# Designing an antibody Fv against a DUF6876 protein

The target is a DUF6876 domain-containing protein from Aetokthonos hydrillicola, or possibly one domain of it. Its site spans short helical stretches, several strands and neighboring loops.

Target sequence: MSGAQEKKLKGMKMKLSDKASNLLLELRNFTGSETLFYIPPFKTFNYTEGVRYLAQEAGAYWLIQLIAGFQKDKRLKAKWEILLDFQLWKLTVNEDKTAVLCCEDGNYNVILSHKIEYTNFPLSEIELFCENQVLLLPTEH

Starting Fv: VH: EVKLVESGEGLVKPGGSLKLSCAASGFTKPSLFMSWVRQTPEKRLDWVAYINKSGKRKYYADTVKGRFTISRDNARNTLYLQMSSLKSEDTAMYYCTRVGFWFTGRYFDVWGTGTTVTVSS VL: DIVMTQSQKFMSTSVGDRVSVTCKASQNVGSNVAWYQQKSGQSPKVVIYSASNRASGVPDRFTGSGSGTDFTLTISNVQSEDLAEYFCHQTNSTPTTFGGGTKLEIK

A model of the two together, with the target as the first chain:
């Protein structure tokens, strides 16, 4: 491989890395939300301006829908007194583009784990909070 | 300006009890998790306990389990550590901490000024 | 328990130098490592979180790197006020654990 070809490949790699880094930089600017958004058909589940931005930029409305659907899951309902107040949702994306979505109580106790067979989500990992059925970025807390 | 200030320092004999307090100021909402961390005379940092926002979930290091109780009063923005059956190994500077979260992890983003517990016969 | 090892207990350097403090985890901790600075007579203060993110107010001469098991805190253009002890900390698993510390001395 020539030096010019190697330089081009490094440039492409840096561009993809910059997209993910730029997303994180933009997300940190969301420190609160004045507007909450509704996701049909879920009556009592909302998300913040920051989560909306994430969904738009990462093509991740499916993530919001999936978390909203899990609010009725028996595993969450079994501990609802605690989990209504706070849930930690962690998406981990593997190199083969499979992913795992976990719900935790915020102290390393996994409530559920859901395998995702494919995603092009641009970050290898992200954590979101759900408080009183409002999905938000950690910086919006 | 977010601040944490501990109080309740003391010199106690083995088997004794002591209650530490941590006053939080500058917080707009109760923190999701608060923690106690101690630093031994040898400067080793040891995690002691966590408590969640509601105070209903409490977690302890094995070395203090059954002897220490963490609690919080969100109306007063105060964190507590009730220590009993104290041992010489519990001698340390005790810090309260706020657990910060990032999109990919946790850390102690605010540390108090510390309060000293000395257990000596 | 995950053991965090800082093999260098002491490091001596001069103003203007570049130093690297290393930390090794006994198991994969992903990017769930923070670095704390503790100056004499003071409480610890976070300087790096999530392996590579600089905390608010921390000079850009502080950088963190690594993932998995090997982590590095690098201080470029060392200043006299960087005289402190530095601790790594993993929050991947309970109990969360700290490294033994590395004391940076300025000549």
């Amino acid at each position: 491989m020539s030096g010019a070809q190697e330089k081009k490949l490094k440039g492409m790699k840096m561009k993809l890395s910059d997209k993910a880094s730029n997303l994180l930089l933009e997300l940190r600017n969301f420190t609160g939300s004045e507007t909450l958004f509704y996701i049909p058909p879920f009556k009592t589940f909302n998300y913040t301006e920051g989560v909306r931005y994430l969904a738009q930029e990462a093509g991740a409305y499916w993530l919001i829908q999936l978390i909203a659907g899990f609010q009725k899951d028996k595993r969450l309902k079994a501990k609802w007194e605690i989990l209504l107040d706070f849930q930690l949702w962690k998406l981990t994306v593997n190199e083969d583009k499979t992913a795992v979505l976990c719900c935790e109580d915020g102290n390393y106790n996994v409530i559920l784990s859901h395998k995702i067979e494919y995603t092009n989500f641009p970050l290898s990992e992200i954590e979101l909070f759900c408080e009183n059925q409002v999905l938000l970025l950690p910086t919006e807390h | 300006e977010v601040k944490l200030v501990e109080s309740g320092e003391g010199l106690v004999k083995p088997g004794g009890s002591l209650k530490l307090s941590c006053a939080a100021s500058g917080f707009t909402k109760p923190s999701l998790f608060m923690s106690w961390v101690r630093q031994t005379p040898e400067k080793r940092l040891d995690w002691v306990a966590y408590i969640n926002k509601s105070g209903k979930r409490k977690y302890y290091a094995d070395t203090v389990k059954g002897r220490f109780t963490i609690s919080r009063d969100n109306a007063r923005n105060t964190l507590y550590l009730q220590m009993s059956s104290l041992k010489s190994e519990d001698t340390a500077m005790y810090y309260c901490t706020r657990v910060g979260f990032w999109f990919t992890g946790r850390y102690f983003d605010v540390w108090g000024t510390g309060t000293t517990v000395t257990v000596s016969s | 328990d995950i053991v965090m090892t800082q093999s260098q207990k002491f490091m001596s350097t001069s103003v203007g130098d570049r130093v690297s403090v290393t930390c090794k985890a006994s198991q994969n901790v992903g990017s769930n490592v923070a670095w704390y600075q503790q100056k004499s007579g003071q409480s610890p203060k976070v300087v790096i979180y999530s392996a590579s993110n600089r905390a608010s107010g921390v000079p850009d001469r502080f950088t963190g790197s690594g993932s998995g098991t090997d982590f590095t805190l690098t201080i470029s253009n060392v200043q006299s006020e960087d005289l402190a002890e530095y601790f790594c900390h993993q929050t991947n698993s309970t109990p969360t654990t700290f490294g033994g510390g590395t004391k940076l001395e300025i000549k």

All structures and binding effects here are computed, not measured, and may be mistaken. Binder residues are marked HC (heavy chain) or LC (light chain) and numbered sequentially along each chain; unmarked residues are the target's. Each variant is compared with the template, the best design so far.

1. HC Tyr59 rests on Asn107, while HC Arg106 pairs with Glu104, hydrogen-bonds to the Gly106 backbone and lies against Tyr108. Does HC Tyr59Leu + HC Arg106Val make a weaker binder? Yes, far weaker in prediction, with no reliable pose. Valine lacks arginine's reach and charge, a likely cause, though not an isolated one.

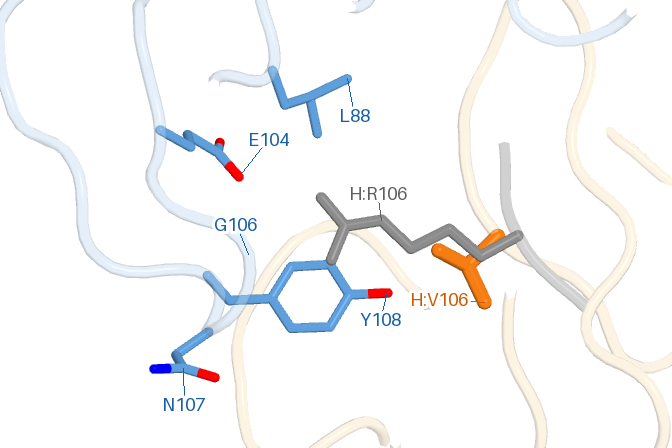
HC Arg106Val is shown near Glu104, Gly106 and Tyr108, with the old side chain gray, the new one orange and target residues blue. Here and below, any dashes link polar atoms that lie close in one sampled model; the text counts only contacts that most of the models share.

2. HC Thr104 sits against Glu125, HC Arg106 holds Glu104, Gly106 and Tyr108, and LC Ser93 grazes Tyr108. Does HC Thr104Tyr + HC Arg106Pro + LC Ser93Asp render the Fv less effective? Yes, much less, by prediction. No dependable complex emerges. Proline removes arginine's bonds and may distort CDR-H3.

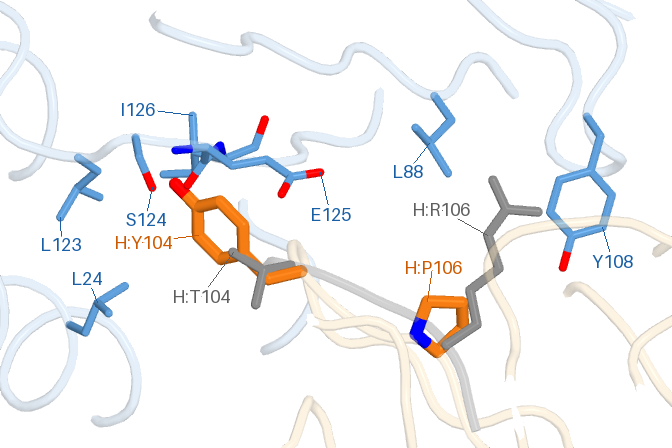
HC Arg106Pro + HC Thr104Tyr is laid onto the earlier pose near Tyr108 and Glu125.

3. HC Ser54 brushes Asp85, and LC Gly30 has no steady partner. HC Phe103 nestles among Leu24, Leu27, Arg28, Ile126, Leu137, Pro138 and Thr139, its backbone bonded to Glu127's. Is HC Ser54Thr + HC Phe103Leu + LC Gly30Arg a help, a hindrance or neither? A predicted help, and the new template. HC Leu103 keeps the backbone bond and touches Leu24, Leu27, Leu137 and Thr139, while HC Thr54 still only brushes Asp85. LC Arg30 hydrogen-bonds to Thr92, despite the like charge of nearby Lys90. That bond or an easier fit for leucine may explain the gain.

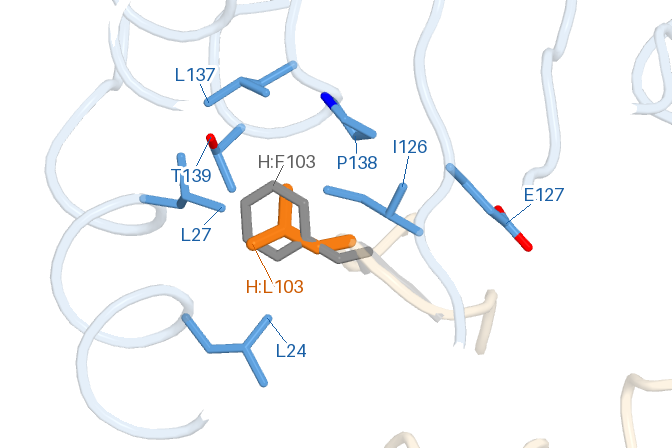
HC Phe103Leu is shown among Leu24, Leu27, Leu137 and Thr139.

4. HC Leu103 occupies that largely hydrophobic pocket, and LC Arg30 bonds to Thr92. Might HC Leu103Thr + LC Arg30Ala weaken binding? Yes, the prediction is far weaker, and the pose uncertain. Threonine is probably too small and polar for the pocket, although alanine also forfeits a hydrogen bond.

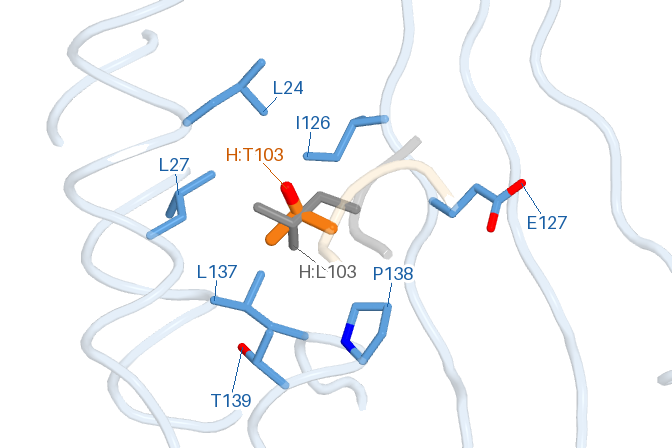
HC Leu103Thr is shown near Leu24, Leu27 and Leu137.

5. HC Lys29 bonds to His141's backbone, HC Arg106 engages Glu104, Gly106 and Tyr108, and LC Ser31 skims Glu125. Does HC Lys29Leu + HC Arg106Leu + LC Ser31Leu make a weaker binder? Yes, a far weaker one is predicted, without a trustworthy pose. Leucine side chains cannot hydrogen-bond, which probably suits these polar surroundings poorly.

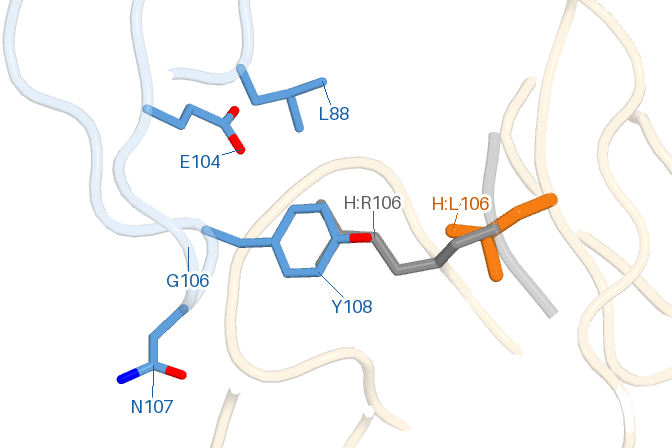
HC Arg106Leu is shown beside Glu104, Gly106 and Tyr108.

6. HC Leu32 contacts Phe86, Phe129 and His141, HC Phe101 leans on Phe129, and HC Arg106 has its usual partners. Does HC Leu32His + HC Phe101Arg + HC Arg106Ile leave the Fv less effective? Yes, its computed binding falls sharply and no clear pose forms. Placing polar groups on an aromatic patch and a hydrocarbon beside Glu104 plausibly mismatches both surfaces.

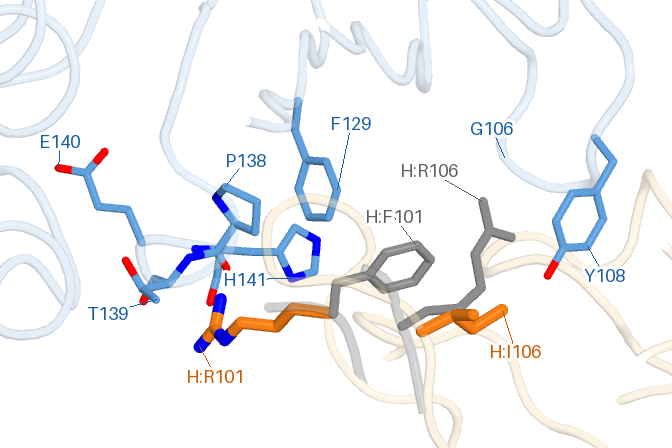
HC Phe101Arg + HC Arg106Ile is laid onto the earlier pose near Phe129 and Tyr108.

7. LC Ser31 skims Glu125, and LC Thr94 rests on Tyr108. What is the verdict on LC Ser31Thr + LC Thr94Ala? A help in the model, so it becomes the template. LC Thr31 hydrogen-bonds to Glu125 through backbone and side chain, while LC Ala94 still meets Tyr108. HC Arg57 also no longer lies near the like-charged Lys79. The new bonds are a plausible source of the gain.

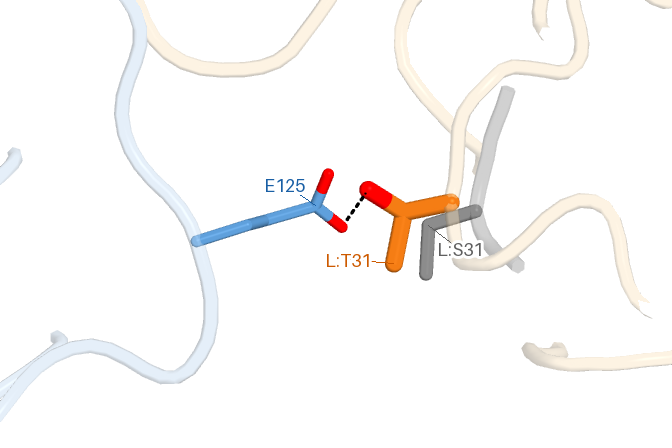
LC Ser31Thr is shown beside Glu125.

8. HC Phe101 touches Phe129, and HC Thr104 touches Glu125. Might HC Phe101Ile + HC Thr104Ser weaken binding? Yes, greatly, according to the prediction, which finds no secure pose. Both replacements look conservative, but each trims a contacting side chain and may loosen CDR-H3.

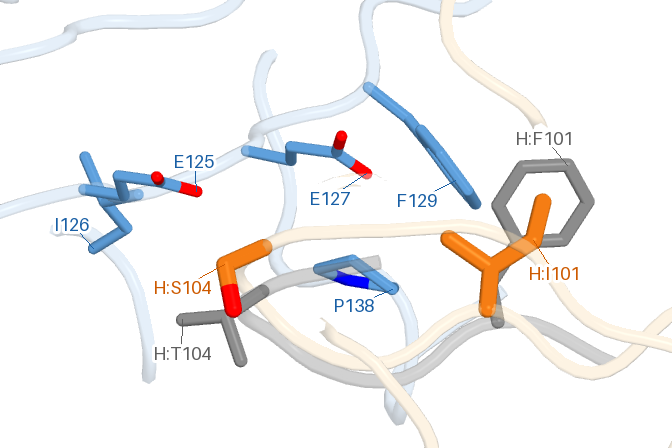
HC Phe101Ile + HC Thr104Ser is shown near Phe129 and Glu125.

9. HC Leu32 and HC Phe101 share Phe129, and LC Arg30 lies on Thr92. Does HC Leu32Tyr + HC Phe101Ser + LC Arg30Tyr make a weaker binder? Yes, far weaker as modelled, with the pose unresolved. Serine probably leaves Phe129 poorly covered, though either tyrosine could contribute.

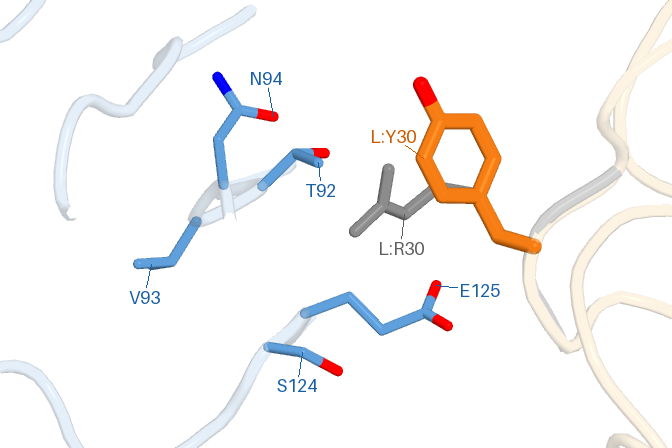
LC Arg30Tyr is laid onto the earlier pose near Thr92 and Glu125.

10. HC Lys58 grazes Asn107, and LC Ala94 sits on Tyr108. Does HC Lys58Thr + LC Ala94Gly render the Fv less effective? No, it is predicted to be more effective and is carried forward. Both new residues touch those partners only faintly. HC Tyr59 now lies against Asn107 and Tyr108, while LC Thr96 loses Tyr108. These shifts do not clearly explain the gain.

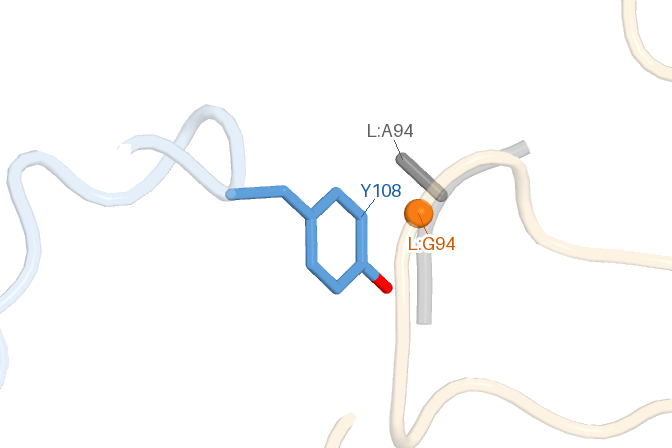
LC Ala94Gly is shown beside Tyr108.

11. HC Arg57 lies on Ile82, LC Asn32 bonds to Glu125, and LC Gly94 scarcely reaches Tyr108. Is HC Arg57Leu + LC Asn32His + LC Gly94Ala a help, a hindrance or neither? A computed help, giving the next template. HC Leu57 covers Ile82, Asp105 and Asn107, LC His32 keeps the Glu125 bond, and LC Ala94 regains Tyr108. The HC Gly105 backbone gains a bond to Glu127, while LC Arg30 loses bonds to Thr92 and Glu127. Leucine may suit hydrophobic Ile82 better than arginine does.

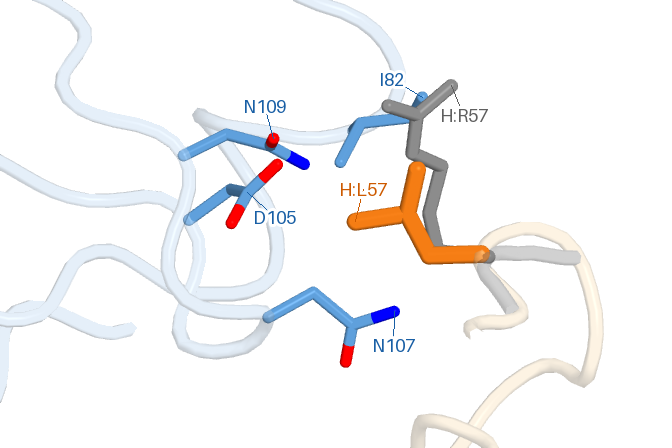
HC Arg57Leu is shown against Ile82, Asp105 and Asn107.

12. HC Leu103 touches Leu27, Leu137 and Thr139, and both it and HC Gly105 bond to Glu127 through their backbones. Would HC Leu103Met + HC Gly105Phe weaken binding? Yes, the expected loss is large, and no convincing pose remains. Methionine resembles leucine, so crowding where glycine sat is the likelier cause.

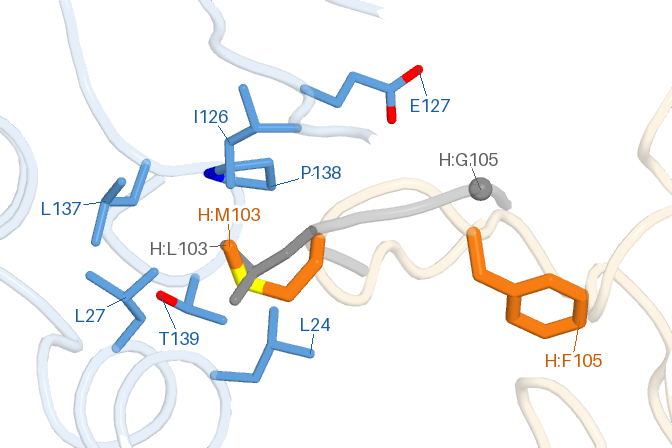
HC Leu103Met + HC Gly105Phe is shown near Leu27, Glu127 and Leu137.

13. HC Tyr59 grazes Asn107, HC Gly105 bonds to Glu127, and HC Arg106 now bonds to Gly106 and Tyr108. Does HC Tyr59Leu + HC Gly105His + HC Arg106Phe make a weaker binder? Yes, far weaker in prediction, with no settled pose. Phenylalanine cannot reproduce arginine's hydrogen bonds, and histidine may crowd the loop.

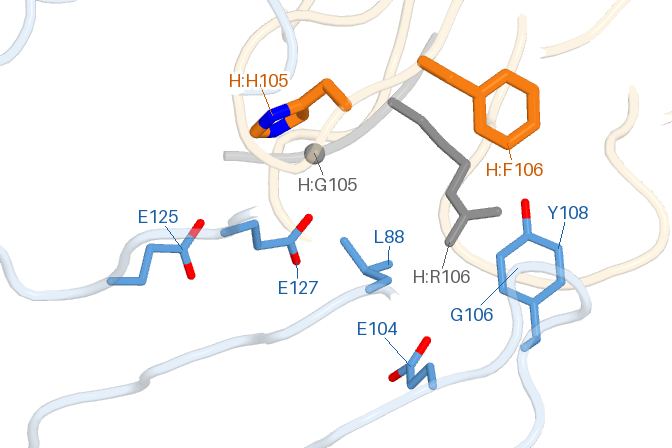
HC Arg106Phe + HC Gly105His is shown near Gly106, Tyr108 and Glu127.

14. HC Leu103 sits in its pocket, and LC His32 bonds to Glu125. Does HC Leu103Phe + LC His32Tyr render the Fv less effective? Yes, modelled binding declines. Phenylalanine adds Leu24, Arg28, Ile126 and Pro138 to the contacts, and tyrosine bonds to Glu127 instead of Glu125. However, HC Gly105 loses its Glu127 bond and HC Lys53 its salt bridge to Asp85. Extra bulk may shift the fit.

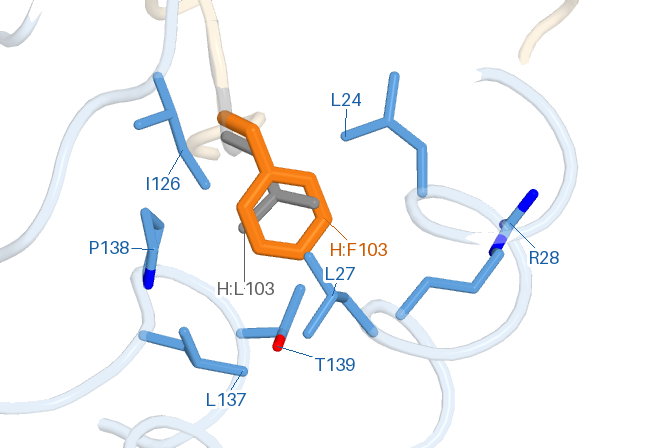
HC Leu103Phe is shown among Leu24, Leu27, Arg28 and Leu137.

15. HC Tyr59 grazes Asn107, HC Phe101 meets Phe129, and HC Leu103 occupies the pocket. What is the verdict on HC Tyr59Leu + HC Phe101Leu + HC Leu103Trp? A predicted hindrance, though a pose survives. HC Leu59 brushes Asn107 and Tyr108, and HC Leu101 retains Phe129. Tryptophan reaches more of the pocket but loses Leu137, while HC Gly105's bond to Glu127 and HC Arg106's to Tyr108 disappear. Again, a large ring may displace the loop.

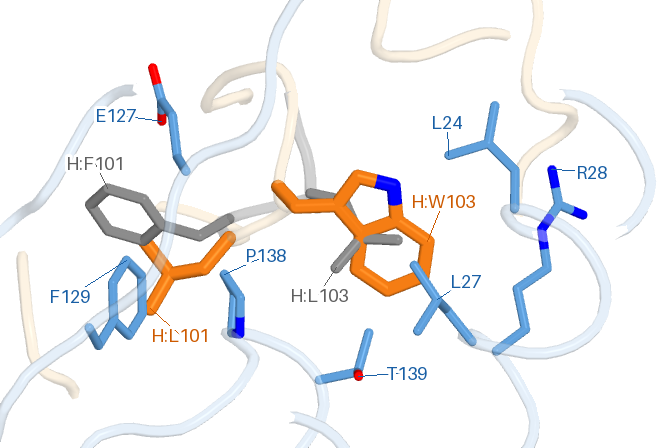
HC Leu103Trp + HC Phe101Leu is shown near Leu27, Arg28 and Phe129.

The best design is variant 11, predicted to bind far better than the starting Fv. It carries HC Ser54Thr + HC Arg57Leu + HC Lys58Thr + HC Phe103Leu + LC Gly30Arg + LC Ser31Thr + LC Asn32His + LC Thr94Ala.

Final Fv: VH: EVKLVESGEGLVKPGGSLKLSCAASGFTKPSLFMSWVRQTPEKRLDWVAYINKTGKLTYYADTVKGRFTISRDNARNTLYLQMSSLKSEDTAMYYCTRVGFWLTGRYFDVWGTGTTVTVSS VL: DIVMTQSQKFMSTSVGDRVSVTCKASQNVRTHVAWYQQKSGQSPKVVIYSASNRASGVPDRFTGSGSGTDFTLTISNVQSEDLAEYFCHQTNSAPTTFGGGTKLEIK

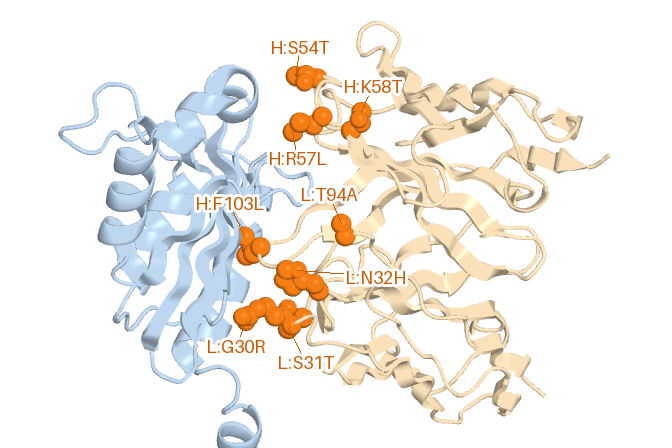
The final complex shows the target in pale blue, the binder in pale orange and side chains differing from the start as orange spheres.

Since no replacement is tested alone, each preference is an inference. The predictions favor an interface built around CDR-H3: leucine at HC 103 in the Leu27 and Leu137 pocket, threonine at HC 104, glycine at HC 105 beside Glu127, and arginine at HC 106 against Gly106 and Tyr108. Around this core they favor hydrophobic HC Leu32 and HC Phe101 on Phe129, HC Leu57 on Ile82, and HC Lys53 and HC Lys56 opposite Asp85 and Glu81. The light chain supplies hydrogen-bonding LC Thr31 and LC His32 at Glu125, and a small LC 94 beside Tyr108. The predictions argue against replacing HC Arg106, enlarging HC Gly105, putting polar side chains at HC 101 or HC 103, and choosing a larger ring at HC 103 merely because it touches more.